The target was a DUF6948 domain-containing protein from an unclassified Prevotella, and the sequence used may represent a single domain of it.

Target sequence: MEAIKKLIGKKVIVRSYGAGVFFGTLNEVEKCEDKYTVELLNCRRLWQWAGACSITQLAVDGTKKPNECRFTITEKSIVVASVIEIHECSKDAVKSIESVDEWKQ

The starting design was a minibinder of 63 residues.

Starting sequence: MKRYRVYPYSPELIPARIYTEEELVRLLLPPEMRNLSEEEMRKVVEAMKKGHHDQGVIVEVEN

Modelled complex:
């Protein structure tokens, strides 16, 4: 239980059951039964990616193909429900993910 | 006609089966992205046909 509090303030990737995969700074957390509701600051939805074979590799290494990914524009704050996994991102992964162009018109 | 197998992260919400391109667009495209320009829509459709998505993995079916 205390493990999630150690991640507050860090850049993370979260996976929500149903909502998707998100990258941002973990700010607030609340446990709801067997899942979490979290607030992410400066958040991007990682809608589609290449250059990593899993969410785990994305968090550890980032993407090897940032120009083949589609990540949303950055939202100041989002609350994501039903979070079932939270991955601390390495410094290299953060740099790689943040290098991906914003998906917008 | 090309078809795609989906390996979903949440199979109770997105059944694990073979989908057509039209079905993938309806299933995976975020609602806020449905009013894209024709050029941007073509790029989005190409991106969603294979690879890693936040809902699962998509693989083109060989036939």
């Amino acid at each position: 239980m205390e493990a999630i509090k150690k991640l507050i303030g860090k850049k993370v990737i979260v996976r929500s059951y149903g909502a998707g995969v998100f990258f941002g700074t973990l700010n607030e957390v609340e446990k709801c039964e067997d899942k979490y509701t979290v607030e992410l600051l400066n958040c991007r939805r990682l809608w589609q990616w290449a250059g990593a074979c899993s969410i785990t590799q994305l968090a550890v290494d980032g993407t090897k193909k940032p120009n083949e990914c589609r990540f949303t524009i950055t939202e100041k704050s989002i609350v994501v429900a039903s979070v079932i996994e939270i991955h601390e991102c390495s410094k290299d992964a953060v740099k790689s993910i943040e290098s991906v162009d914003e998906w917008k018109q | 006609m090309k078809r795609y197998r989906v390996y979903p992260y949440s199979p109770e919400l997105i059944p694990a089966r073979i989908y057509t391109e039209e079905e993938l667009v309806r299933l995976l495209l975020p609602p806020e992205m449905r009013n894209l320009s024709e050029e941007e829509m073509r790029k989005v459709v190409e991106a969603m046909k294979k690879g890693h998505h936040d809902q699962g993995v998509i693989v083109e079916v060989e036939n």

The site combined target strand residues Arg15 and Ala19 to Val21 with loop residues, including Tyr17, Gly18, much of the stretch from Arg45 to Cys53, Arg70 and the terminal Trp103 to Gln105. All structures and binding effects were predicted by computer, and none was measured. Each step made one edit to the current lead, the best design up to that point.

## Step 1: Leu13Phe

The Leu13Phe binder was predicted to bind about as strongly as the current lead. Leu13, in a binder loop, packed against target Tyr17. Phenylalanine kept this contact and also reached target Gly18, suggesting room for a larger hydrophobic group but little reward for it. The edit was not kept.

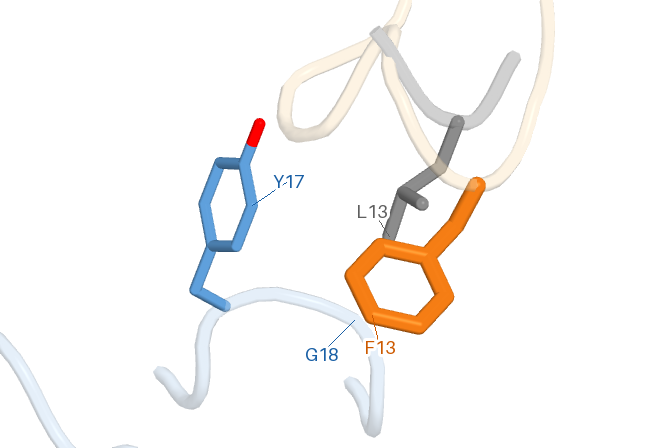
Leu13Phe beside target Tyr17 and Gly18, with the old side chain in gray, the new one in orange and target residues in blue. Here and below, any dashes link polar atoms that lie close in one sampled model; the text follows the consensus of the predictions, so the two can differ.

## Step 2: Asp54Asn

The predicted effect of Asp54Asn on binding was negative. In a binder loop, Asp54 formed a salt bridge with target Arg45, hydrogen-bonded to the Val21 and Trp47 backbones, and packed against Gly20, Val21 and Trp47. The variant could not be placed reliably. Asparagine is similar in shape but neutral, so the lost charge probably mattered.

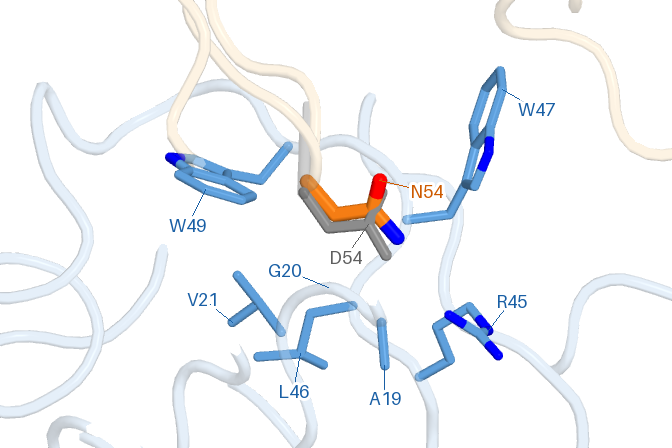
Asp54Asn with target Ala19 to Val21, Arg45 to Trp47, and Trp49.

## Step 3: Arg17Gly

With Arg17Gly, the binder likely ranked alongside the current lead, which was retained. Neither residue at this binder loop position touched the target consistently, which may explain why the side chain was dispensable.

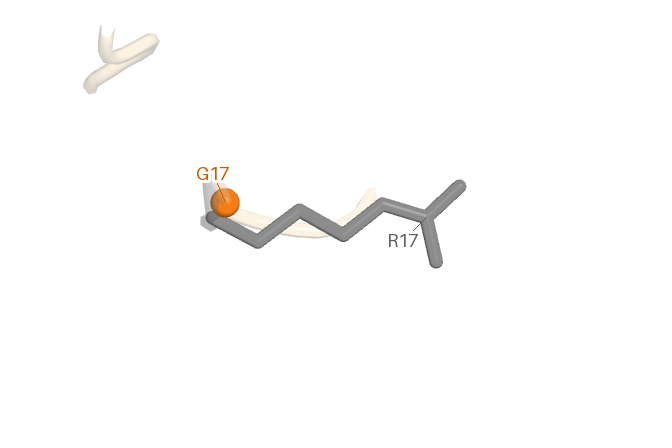
Arg17Gly, with no target residue near enough to be drawn.

## Step 4: Ala47Lys

Against the current lead, Ala47Lys lost on predicted affinity. Ala47, in the binder's second helix, only grazed target Gln48 and Arg70. The lysine variant had no dependable binding geometry, but a long, positive side chain may have been crowded here or repelled by Arg70.

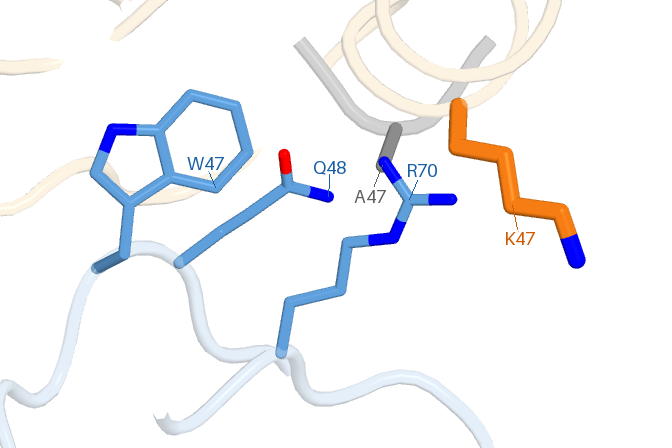
Ala47Lys with target Trp47, Gln48 and Arg70.

## Step 5: Glu40Lys

Computed affinity was lower for Glu40Lys than for the current lead. From the binder's second helix, Glu40 made a salt bridge with target Arg70 and a hydrogen bond to Trp103. The variant's position on the target was uncertain. Charge reversal plausibly turned attraction to Arg70 into repulsion.

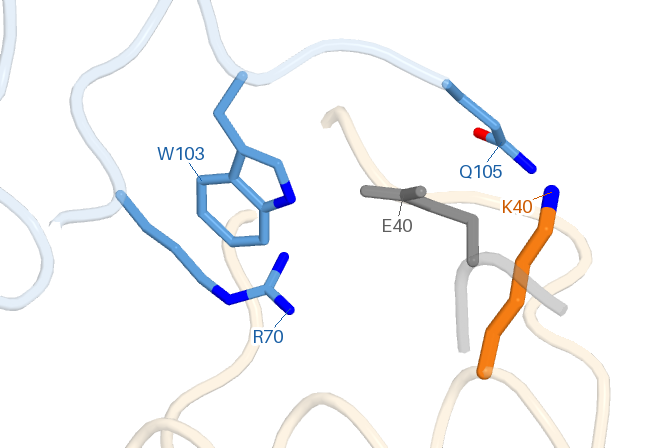
Glu40Lys with target Arg70, Trp103 and Gln105.

## Step 6: Leu29Phe

Swapping in Leu29Phe gave a weaker predicted binder. Leu29, in a binder loop, lay in light contact with target Trp47 and Trp103. No reliable complex emerged for phenylalanine, whose rigid ring may have fitted poorly beside the two tryptophans.

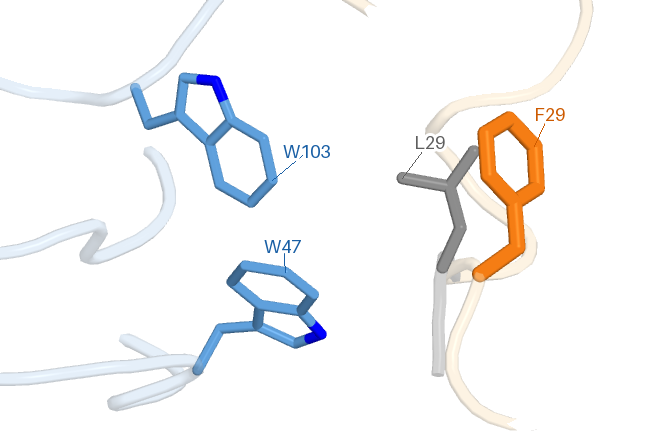
Leu29Phe with target Trp47 and Trp103.

## Step 7: Leu36Lys

The Leu36Lys binder was expected to bind more weakly than the current lead. Both leucine and lysine packed against target Gln105 from this binder loop, so the contacts did not explain the loss.

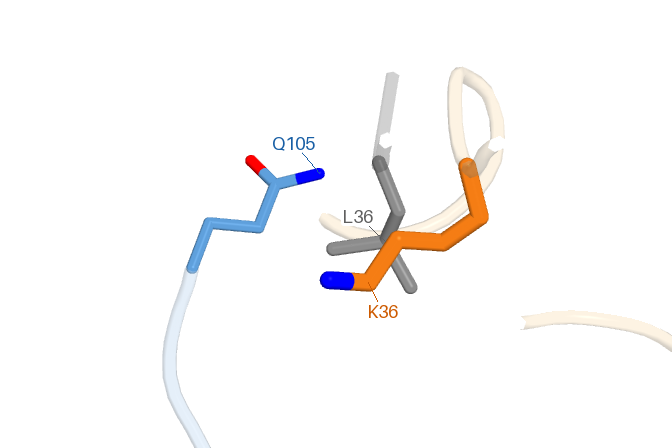
Leu36Lys beside target Gln105.

## Step 8: Glu40Gln

The modelled effect of Glu40Gln on binding was negative. Glutamine gave up the links to target Arg70 and Trp103, instead packing against and hydrogen-bonding to Gln105. Binder Lys50 gained a salt bridge with target Glu68, evidently without compensating. Together with the lysine result, this suggested that negative charge was useful at binder position 40.

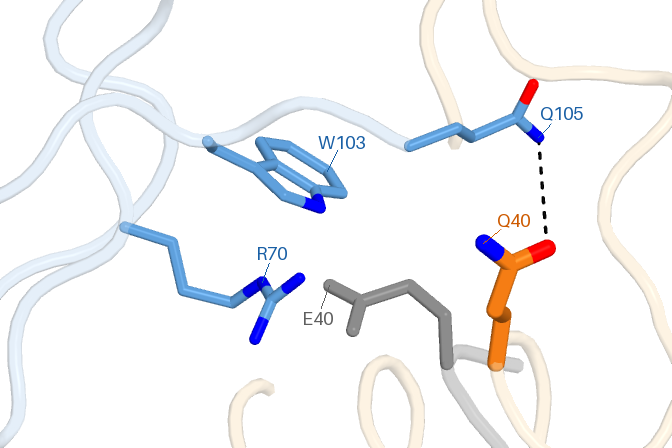
Glu40Gln with target Arg70, Trp103 and Gln105.

## Step 9: His52Gln

With His52Gln, the predictions ranked the binder far above the current lead. His52, in a binder loop, shared a backbone hydrogen bond with target Trp49 and packed against Trp49 and Cys53. Glutamine kept both Trp49 interactions and traded the Cys53 contact for a hydrogen bond to the target Ala52 backbone, which its flexible amide may have reached more easily than a ring could.

Other contacts also shifted. Binder Met33 gained packing against target Lys104 and Gln105, as did binder Glu12 against Tyr17, while binder Tyr9, Leu36 and Met48 lost packing contacts. This variant became the current lead.

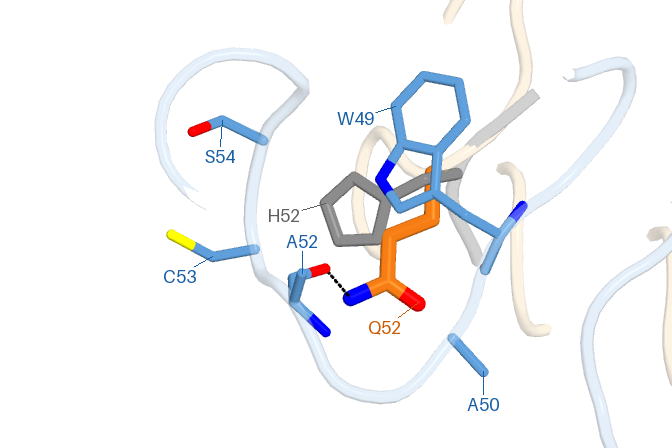
His52Gln with target Trp49, Ala50, Ala52, Cys53 and Ser54.

## Step 10: Ala47His

Against the new lead, Ala47His lost heavily on predicted affinity. Binder Ala47 now packed against target Gln48. Histidine hydrogen-bonded to Gln48 and extended the packing to Glu68, Cys69 and Arg70, but binder Glu12, Leu29 and Met33 lost packing elsewhere. The larger side chain may have gained local contacts by displacing the binder from a better fit.

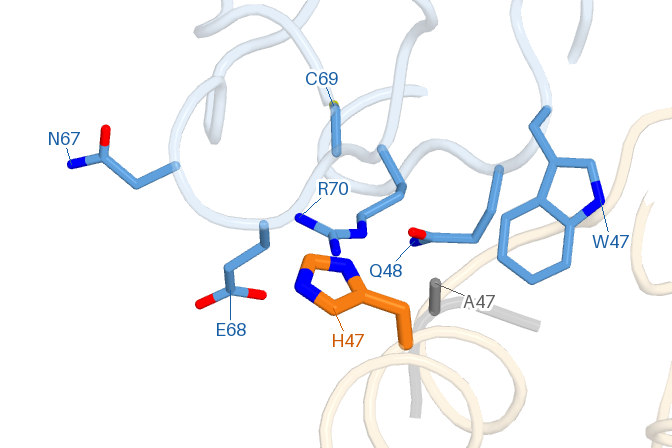
Ala47His with target Trp47, Gln48 and Asn67 to Arg70, with the old binder overlaid on the new pose.

## Step 11: Met41Ala

Computed affinity was lower for Met41Ala than for the current lead. Neither residue at this position in the binder's second helix had a persistent target contact. Binder Leu29 lost its packing against target Trp103, while binder His53 gained packing against Gln48. Methionine may therefore have helped indirectly, by supporting the binder's shape.

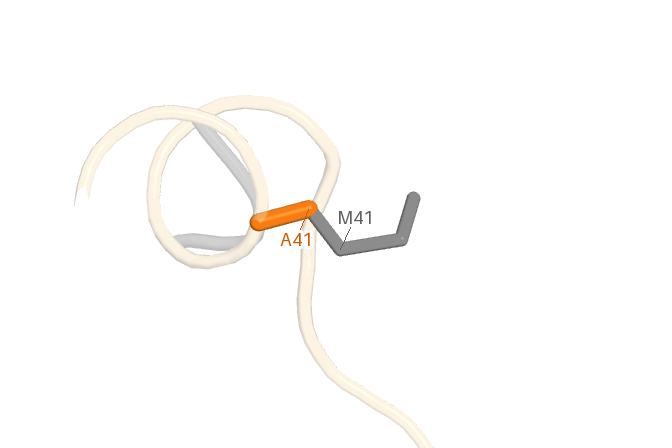
Met41Ala, with no target residue within drawing range.

## Step 12: Ala47Gly

Introducing Ala47Gly gave a much weaker predicted binder. Without the methyl group, packing against target Gln48 dwindled to a slight touch. Among other shifts, binder Gln52 lost its hydrogen bond to target Ala52, although binder Glu40 regained its links to Arg70 and Trp103. Glycine also tends to destabilize helices. With lysine and histidine also disfavored, the position appeared to need a small side chain that supports the helix.

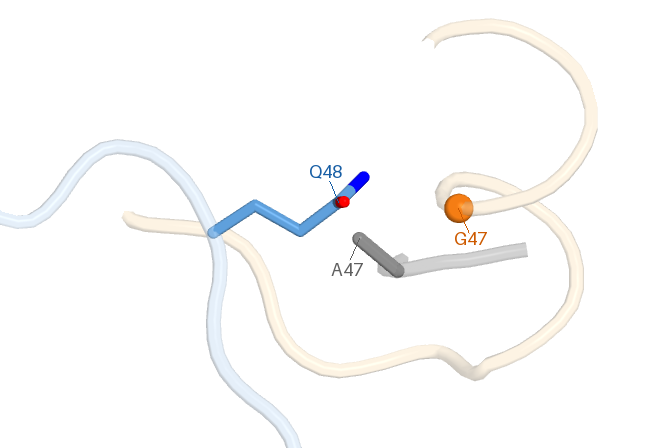
Ala47Gly beside target Gln48, with the old binder overlaid on the new pose.

## Step 13: Asp54Ser

The Asp54Ser binder was predicted to bind far more weakly than the current lead. Serine still packed against target Val21 and Trp47 and bonded to the Trp47 backbone. However, it lost the Arg45 salt bridge, the Val21 hydrogen bond and the Gly20 contact. As with asparagine, the result pointed to a need for the carboxylate.

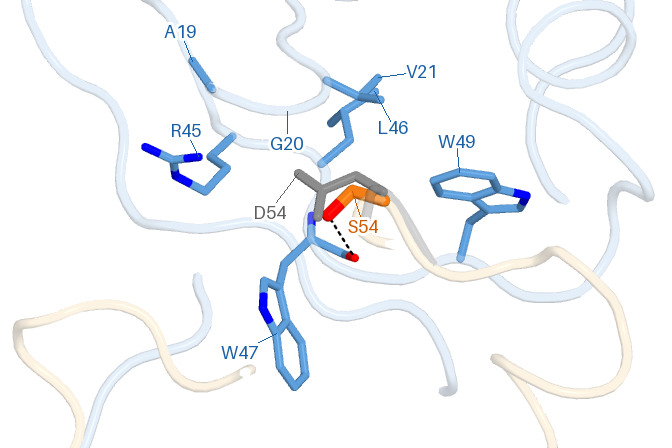
Asp54Ser with target Ala19 to Val21, Arg45 to Trp47, and Trp49.

## Step 14: Gln52Phe

The predicted effect of Gln52Phe on binding was strongly negative. Phenylalanine kept the target Trp49 interactions and packed against Cys53, much as the original histidine had, but its ring could not hydrogen-bond to the target Ala52 backbone. Both aromatic residues lacked this bond and trailed glutamine, supporting the inference that it was worth more than the extra packing.

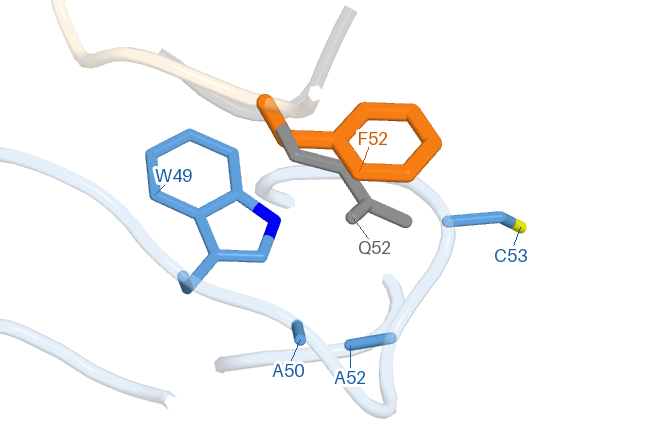
Gln52Phe with target Trp49, Ala50, Ala52 and Cys53.

## Step 15: Arg34Lys

With Arg34Lys, the binder likely ranked above the current lead. Both residues were positively charged and hydrogen-bonded to target Gln105 through the backbone of this binder loop, leaving the gain unexplained by contacts. The variant, which also carried His52Gln, became the current lead.

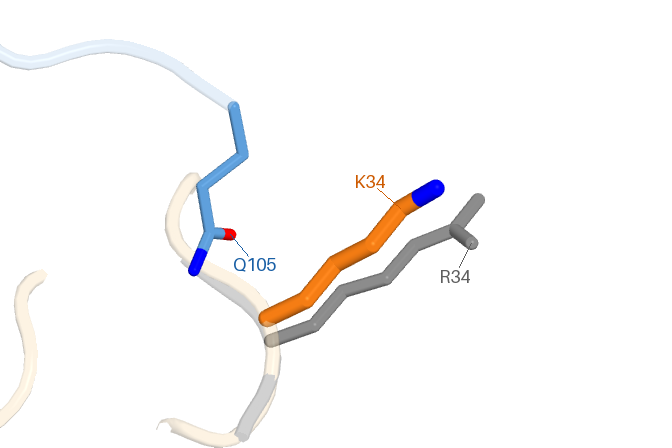
Arg34Lys beside target Gln105.

## Step 16: Glu12Gln

Against the current lead, Glu12Gln lost on modelled affinity. Glu12, in a binder loop, both hydrogen-bonded to and packed against target Tyr17, whereas glutamine kept only the bond. A neutral amide is also generally a weaker acceptor for a tyrosine hydroxyl than a carboxylate, which may have contributed.

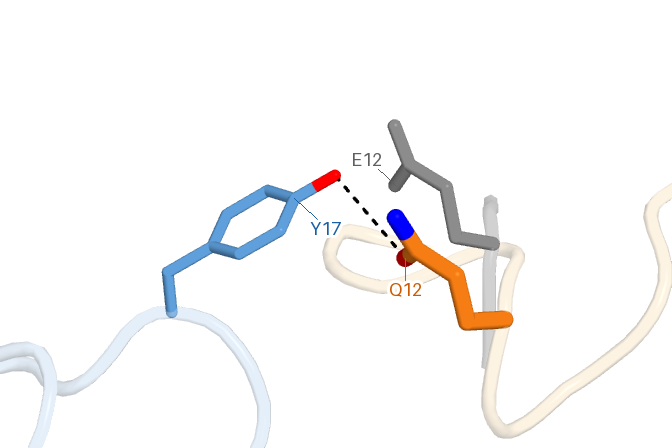
Glu12Gln beside target Tyr17.

## Step 17: Tyr9Asn

Computed affinity was much lower for Tyr9Asn than for the current lead. Tyr9 packed against target Arg15 from a binder loop, while the shorter asparagine only brushed Arg15 and Tyr17. Aromatic rings offer arginine a broad, favorable surface, and losing it probably accounted for the drop.

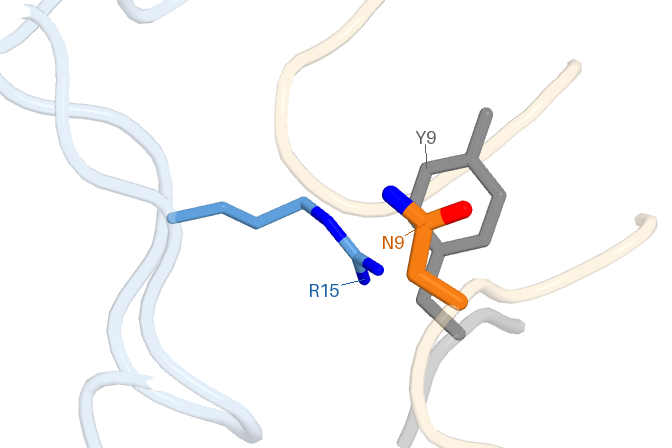
Tyr9Asn beside target Arg15.

## Final design and target preferences

The best design overall carried His52Gln and Arg34Lys. It ranked far above the start in predicted binding, and its interface was modelled with confidence.

Final sequence: MKRYRVYPYSPELIPARIYTEEELVRLLLPPEMKNLSEEEMRKVVEAMKKGQHDQGVIVEVEN

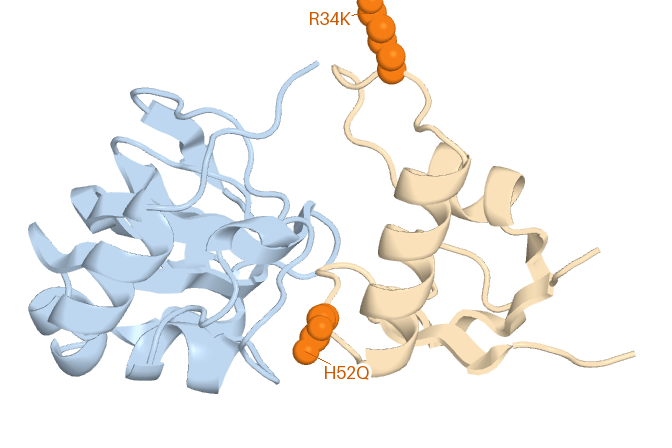
The final complex, with the target in pale blue, the binder in pale orange and side chains that differ from the start as orange spheres.

The predictions favored a binder loop that engaged the target backbone, with a flexible amide, Gln52, reaching target Ala52 and a carboxylate, Asp54, binding Val21 and pairing with Arg45. They also favored aromatic Tyr9 against target Arg15, acidic Glu12 at Tyr17 and small Ala47 against Gln48. Binder Leu29, Pro30, Met33 and Val44 provided hydrophobic cover for target Trp47 and Trp103. Lysine was preferred to arginine at binder position 34, for unclear reasons. Binder Leu36, Glu40 and Met41 outperformed their replacements, although none was among the final design's steady contacts.

The edits to avoid, according to these predictions, were removing the negative charge at binder positions 12, 40 or 54, placing a ring at 29 or 52, removing the ring at 9, and either enlarging or deleting the side chain at 47.